Student: The target is a type III secretion protein from Mesorhizobium.

Target sequence: MIAQLRKLRQRREDHAREVVAAHQTKVGEARHNVEAASRMLAEHLRRAIDEQNAAVSGLTSRVVKATELHMAQSRYEASLTRAGQIQAQGEAAVLVQQQREVELAEAQHRHVQSRKALLKLETLAEQVEKRTAPRRAATAELLDDDEGRIPHAPHER

Starting binder: SKEEAEALALALTVFMRAHTKILKEMLKMAGNGDFEEFGEAFEEAMKEFPPEFKELLKEFEEE

Modelled complex:
Amino acid sequence: MIAQLRKLRQRREDHAREVVAAHQTKVGEARHNVEAASRMLAEHLRRAIDEQNAAVSGLTSRVVKATELHMAQSRYEASLTRAGQIQAQGEAAVLVQQQREVELAEAQHRHVQSRKALLKLETLAEQVEKRTAPRRAATAELLDDDEGRIPHAPHER
Amino acid sequence: SKEEAEALALALTVFMRAHTKILKEMLKMAGNGDFEEFGEAFEEAMKEFPPEFKELLKEFEEE
Repeated sequence: MIAQLRKLRQRREDHAREVVAAHQTKVGEARHNVEAASRMLAEHLRRAIDEQNAAVSGLTSRVVKATELHMAQSRYEASLTRAGQIQAQGEAAVLVQQQREVELAEAQHRHVQSRKALLKLETLAEQVEKRTAPRRAATAELLDDDEGRIPHAPHER
Repeated sequence: SKEEAEALALALTVFMRAHTKILKEMLKMAGNGDFEEFGEAFEEAMKEFPPEFKELLKEFEEE
């Protein structure tokens, strides 16, 4: 009975540990995605700043046609639109990371609870063994002393 | 008119230089991973590009 229950609780503790490891992996992936979005946004903005400085230099150095002004405006607007898309991707990645961290904390809590349940059972099993081990040893010594005898009186229980 | 084209190019240049400063601040936010703060700066940058400029360009083309 206790040995079967201990094996069941050990399997539950093993499973909870595996779940924690799986969530640790998902948190790592989510952190990587946040970092990737941050680098992508910074790279885009560096490029946009360089392109804008070059455009300003070109506009101030010569006579400019209306089509050139339209193109400069359109490129600026497209660059901001792209930056907004990358920012939204980064914000979504942060929300995923936060969710994965909550899930990890919940898995860690369940693992702690399953470990406590296993340890309580082990403590109980030790207490039961302390109560019964001296009587089993005493009975075994009595049986060894009686090896030459066959009849036993029936126990009333 | 040549004078009108030069005035529009100057206006665009002043506008683009002001927005370059905003882009540099946004770059710092991106580097720090401050996406919420970046979103606020992005909204301000979008407000600073006046829609009247498109109307002025349209008038310039029509002469």

All structures and binding outcomes here are computed, not measured.

The first step is His19Gln in the binder's first helix, where histidine packs against and hydrogen-bonds to target Tyr76. Is predicted binding better or worse?

Tutor: Better. Gln19 still rests against Tyr76 and now hydrogen-bonds to target Gln52 and Gln73. Its flexible amide, both donor and acceptor, probably suits these polar neighbours. This becomes the baseline.

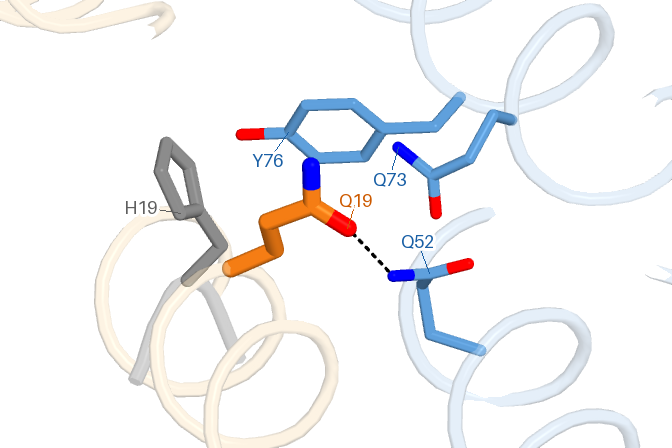
His19Gln beside target Gln52, Gln73 and Tyr76, with the old side chain gray, the new one orange and target residues blue. Dashes in these pictures mark polar contacts in a single prediction; the text goes by what most predictions agree on, which may be fewer bonds.

Student: Next come Phe35Tyr, Phe53Arg and Lys54His in the second helix. Phe35 lies against target Ala37, Ser38, Leu41, Gln87, Gly90, Glu91 and Val94; the others have no steady contact. Verdict?

Tutor: Detrimental, as modelled. His54 hydrogen-bonds to target Glu77, but Tyr35 keeps only Gln87 and Val94. Its hydroxyl may fit poorly there, though the replacements aren't separated.

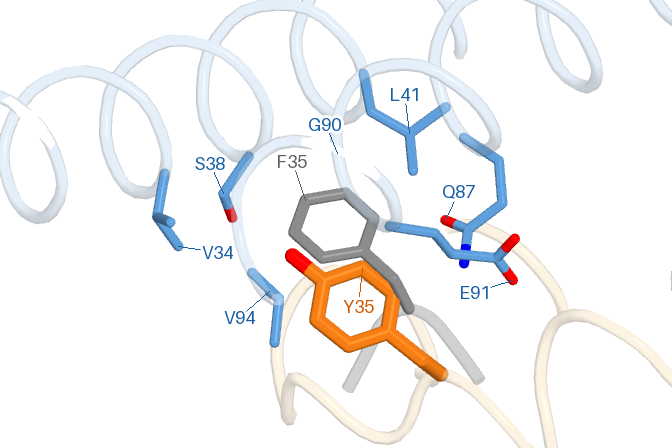
Phe35Tyr with target Ser38, Leu41, Gln87 and Val94.

Student: How would you categorise Phe35Leu, Gly39Asn and Glu61Arg? Phe35 occupies that same patch, Gly39 grazes target Gln87, and Glu61 touches target Ala66 and hydrogen-bonds to His70.

Tutor: Affinity-neutral in the prediction, so the baseline stays. Leu35 touches only Gln87 and Glu91, and Arg61 has no steady partner. The contacts don't explain why these losses cost so little.

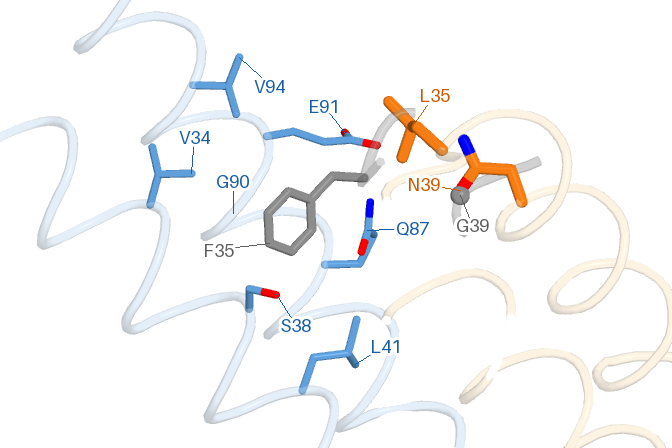
Phe35Leu and Gly39Asn near target Gln87 and Glu91.

Student: Should I order Leu27Pro? This first-helix leucine sits against target Ala42, Leu45, Arg46 and Ile49.

Tutor: Predicted binding drops sharply, and no reliable bound arrangement emerges. Proline lacks the backbone NH a helix needs, so it probably distorts this stretch.

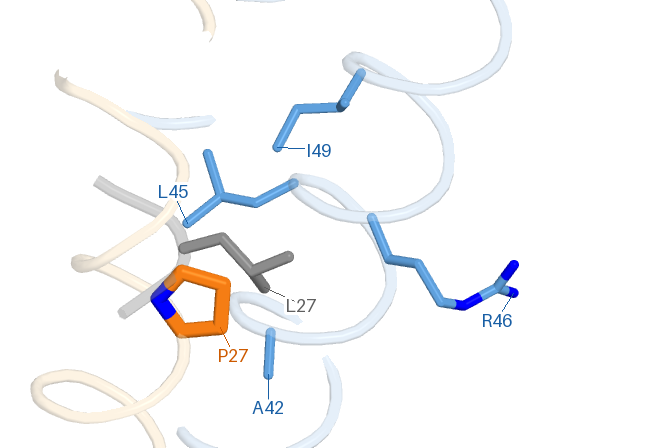
Leu27Pro with target Ala42, Leu45, Arg46 and Ile49.

Student: Suppose we swap in Gln19Tyr, Lys24Gln and Phe53Ser. Gln19 bridges target Gln52 and Gln73, Lys24 touches target Ile49, and Phe53 has no steady partner. Does the hold change?

Tutor: Yes, it is predicted to weaken. Gln24 keeps Ile49 and Ser53 hydrogen-bonds to Gln73, but Tyr19 merely packs against target Gln73 and Tyr76. Losing the bridge is a plausible cause.

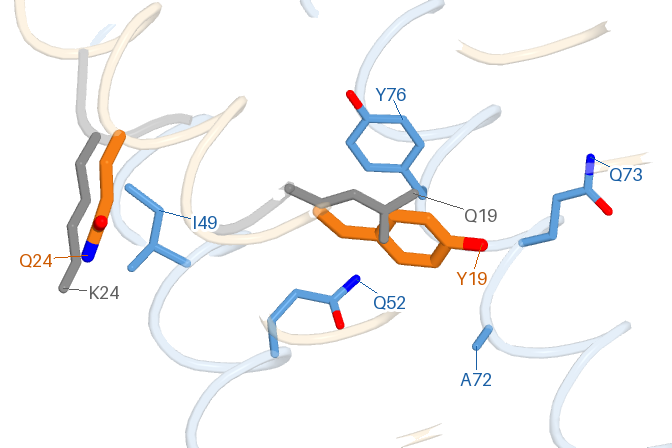
Gln19Tyr and Lys24Gln with target Ile49, Gln52, Gln73 and Tyr76.

Student: Are Gln19Glu, Leu23Ile and Phe35Pro better or worse? Besides the Gln19 bridge and Phe35 patch, this involves Leu23, which contacts target Ala48, Ile49 and Tyr76.

Tutor: Far worse, with no dependable complex predicted. Proline may disrupt the second helix, and glutamate cannot donate hydrogen bonds as glutamine does, but neither can be singled out.

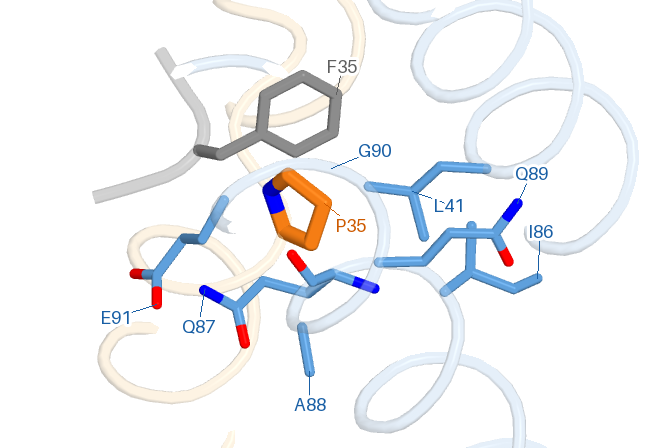
Phe35Pro laid onto the baseline's pose, near target Leu41, Gln87 and Gly90.

Student: What's the verdict on Gln19Phe, Gly33Asp and Phe38Leu? Gln19 makes its bridge, Gly33 in the loop brushes target Ser38, and Phe38 meets target Leu41, Leu45 and Gln87.

Tutor: Predicted to be detrimental. Asp33 hydrogen-bonds to Ser38, but Leu38 keeps only Leu41, and Phe19 lies against target Gln52 and Tyr76 without hydrogen bonds. Again, a ring seems a poor substitute for the amide.

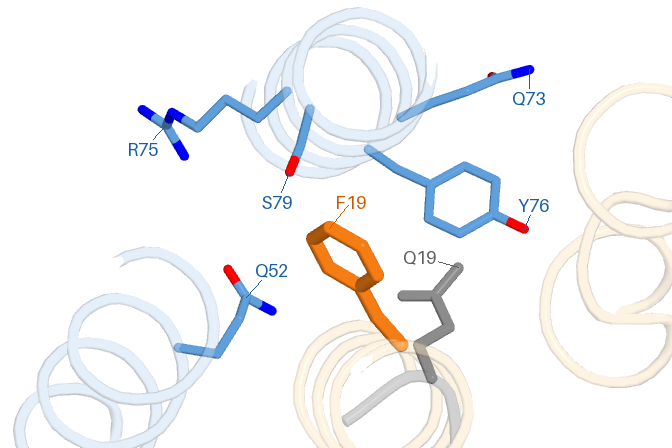
Gln19Phe with target Gln52, Gln73 and Tyr76.

Student: Which category fits Gly39Gln alone? The glycine only skims target Gln87.

Tutor: Computed as affinity-neutral, and not kept. Glutamine also just skims Gln87, suggesting a peripheral position.

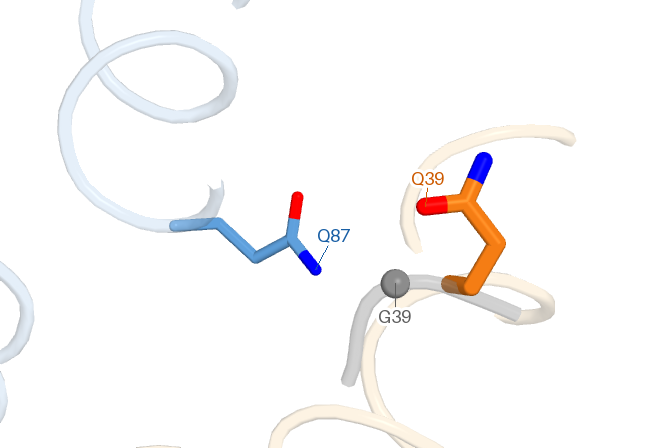
Gly39Gln beside target Gln87.

Student: Is Phe42Arg worth ordering? This second-helix ring rests on target Leu80 and Gly84.

Tutor: Predicted binding improves. Arg42 keeps both contacts and hydrogen-bonds to the Leu80 backbone. Its long stem probably replaces the ring's packing while its tip adds a polar anchor. It joins the baseline.

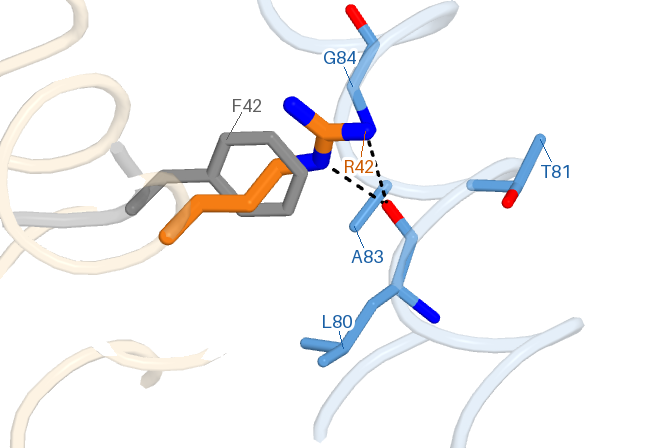
Phe42Arg with target Leu80, Thr81, Ala83 and Gly84.

Student: Does swapping in Ile22Val alter the hold? Ile22, in the first helix, has no lasting target contact.

Tutor: Not really, by prediction. Valine has none either, so the trimmed methyl probably matters little. Ile22 stays.

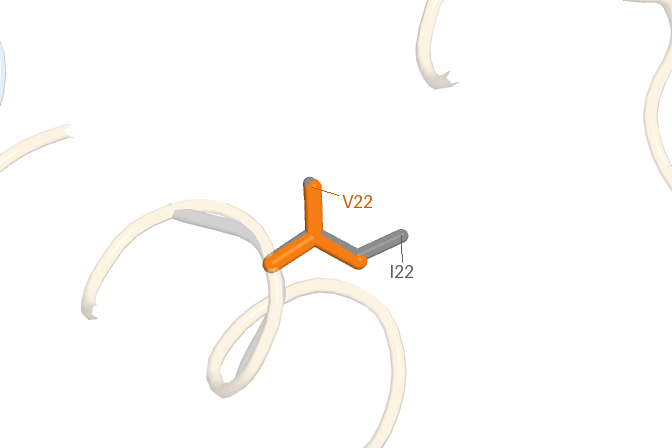
Ile22Val, with no target residue close enough to draw.

Student: Would Thr13Ile bind better or worse? This first-helix threonine lightly touches target Val56, Leu59 and Thr60.

Tutor: Neither; the prediction is about the same. Ile13 packs against Leu59 and Thr60, but that appears insufficient alone. The baseline stands.

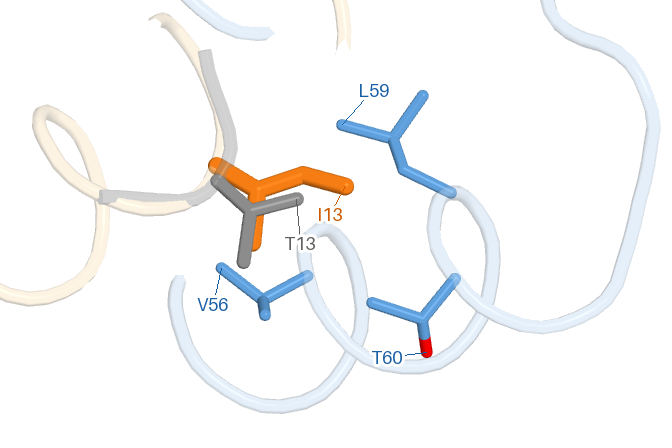
Thr13Ile with target Val56, Leu59 and Thr60.

Student: And the verdict on Thr13Ile with Leu27His and Pro50Lys? Thr13 makes those light contacts, Leu27 meets target Ala42, Leu45, Arg46 and Ile49, and Pro50 has no steady partner.

Tutor: Beneficial in the model, and all three carry forward. Ile13 packs as it did alone, His27 keeps leucine's partners, and Lys50 reaches target Glu77. Opposite charges or removing a helix proline might help. Since Ile13 alone was neutral, the gain presumably needs at least one of the others.

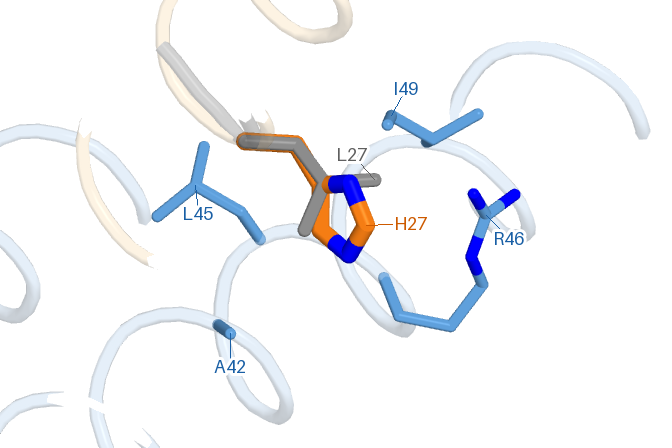
Leu27His with target Ala42, Leu45, Arg46 and Ile49.

Student: Categorise Ala9Gln, Gly31Lys and Phe38Val. Ala9 touches target Val64, Gly31 grazes target Ser38 and Ala42, and Phe38 covers target Leu41, Leu45, Ala83 and Gln87.

Tutor: Predicted affinity-neutral, so none is kept. Gln9 hydrogen-bonds to the target backbone at Leu59, Arg62 and Val64, Lys31 stays marginal, and Val38 loses Leu45 and Ala83. Gains and losses may cancel.

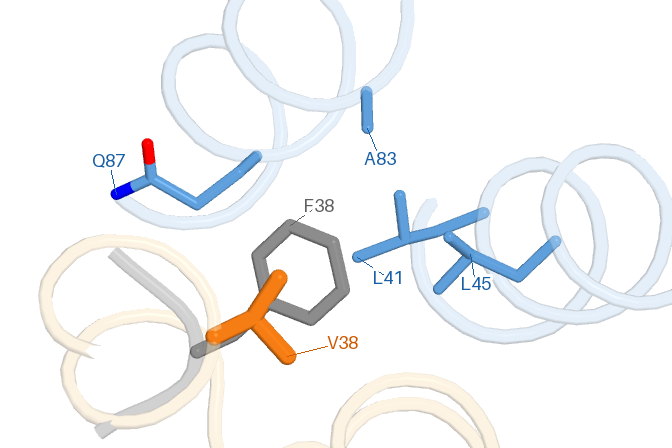
Phe38Val with target Leu41, Leu45, Ala83 and Gln87.

Student: Should I order Met26Leu, His27Tyr and Ala45Ser together? Met26 touches target Leu45 and Leu80, His27 covers the target from Ala42 to Ile49, and Ala45 brushes target Tyr76 and Leu80.

Tutor: Expected binding is about the same, leaving the baseline unchanged. Leu26 loses Leu80, Ser45 remains marginal, and Tyr27 keeps histidine's partners. Position 27 apparently accommodates several bulky shapes.

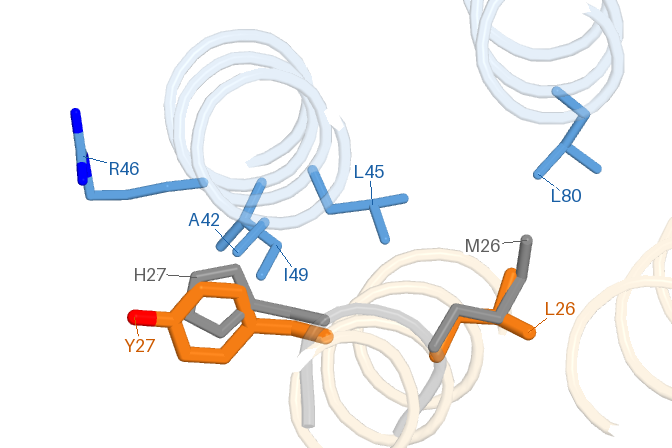
His27Tyr and Met26Leu with target Ala42, Leu45, Arg46, Ile49 and Leu80.

Student: Do Thr20Ser, Phe38Asn and Lys50Glu change the grip? Thr20 skims target Ile49, Gln52 and Asn53, Phe38 covers the patch around target Leu41, and Lys50 meets target Glu77.

Tutor: Not appreciably in the model, so we keep the baseline. Ser20 hydrogen-bonds to Asn53, and Glu50 to target Gln73 and Tyr76. That may offset Asn38 retaining only Leu41 and Glu50 sitting near the like-charged Glu77.

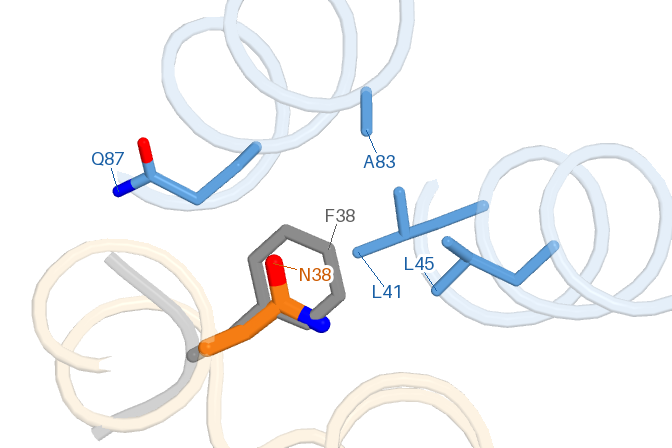
Phe38Asn with target Leu41, Leu45, Ala83 and Gln87.

Student: Are Arg42His, Ala45Asp and Leu57Met better or worse? Arg42 bonds to target Leu80's backbone, Ala45 brushes target Tyr76 and Leu80, and Leu57 contacts target Ala66, Leu69 and His70.

Tutor: Neither, as computed, and they aren't adopted. His42 preserves the backbone bond, Asp45 hydrogen-bonds to Tyr76, and Met57 keeps leucine's partners. Position 42 may need a donor more than arginine specifically.

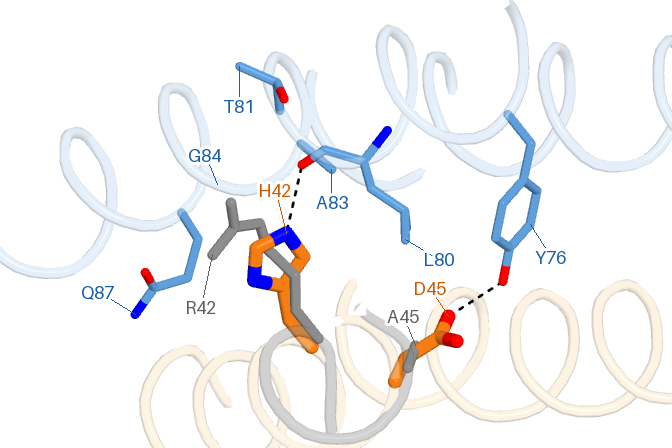
Arg42His and Ala45Asp with target Tyr76, Leu80 and Gly84.

Student: Your verdict on Phe35Ile, Ala45Leu and Phe53Tyr? Phe35 spans its patch, including target Leu41, Gln87, Gly90 and Val94; Ala45 grazes target Tyr76 and Leu80; and Phe53 now touches target Gln73.

Tutor: Strongly detrimental in the prediction. Ile35 retains only Gln87 and Gly90, binder Leu45 has no steady contact, and Tyr53 keeps Gln73. Isoleucine's branching near the backbone may fit badly, but since Leu35 also shed contacts without a penalty, the other replacements could contribute.

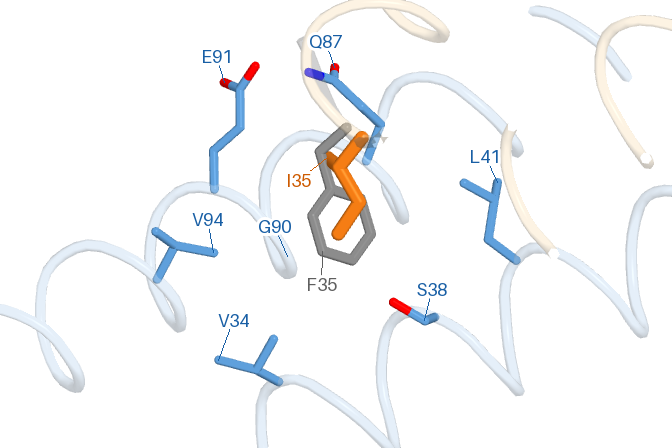
Phe35Ile with target Ser38, Leu41, Gln87, Gly90 and Val94.

Student: Which design is best overall?

Tutor: The one carrying Thr13Ile, His19Gln, Leu27His, Phe42Arg and Pro50Lys. It is predicted to bind far better than the start, with a confidently modelled interface.

Final sequence: SKEEAEALALALIVFMRAQTKILKEMHKMAGNGDFEEFGEAREEAMKEFKPEFKELLKEFEEE

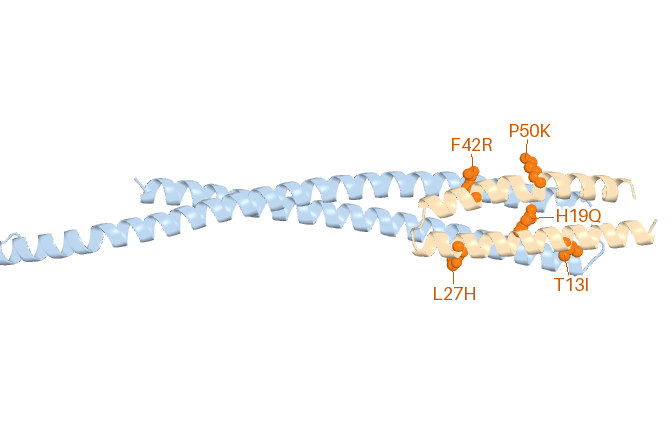
The whole final complex, with the target pale blue, the binder pale orange and side chains that differ from the start as orange spheres.

Student: So what does this target want from a binder?

Tutor: The predictions favor two helices laying mostly hydrophobic side chains along the target's helices. Binder Leu23, Met26 and Phe38 gather around target Leu45, while Leu12, Ile13, Met16, Leu57 and Phe60 cover the region from target Val56 to His70. Position 27 takes a bulky residue such as leucine, histidine or tyrosine. Phenylalanine gives the broadest packing at 35 and 38, although smaller residues are tolerated in some combinations.

The clearest predicted gains come from side chains that both pack and hydrogen-bond: glutamine at 19, bridging target Gln52 and Gln73, and arginine at 42, reaching the target's Leu80 backbone, where histidine may also serve. Lysine at 50 suits target Glu77, though its own contribution is unproven. The replacements at 22 and 39 make little difference.

Avoid proline at 27. On the weaker evidence of combined replacements, also avoid tyrosine, phenylalanine or glutamate at 19, and tyrosine, isoleucine or proline at 35.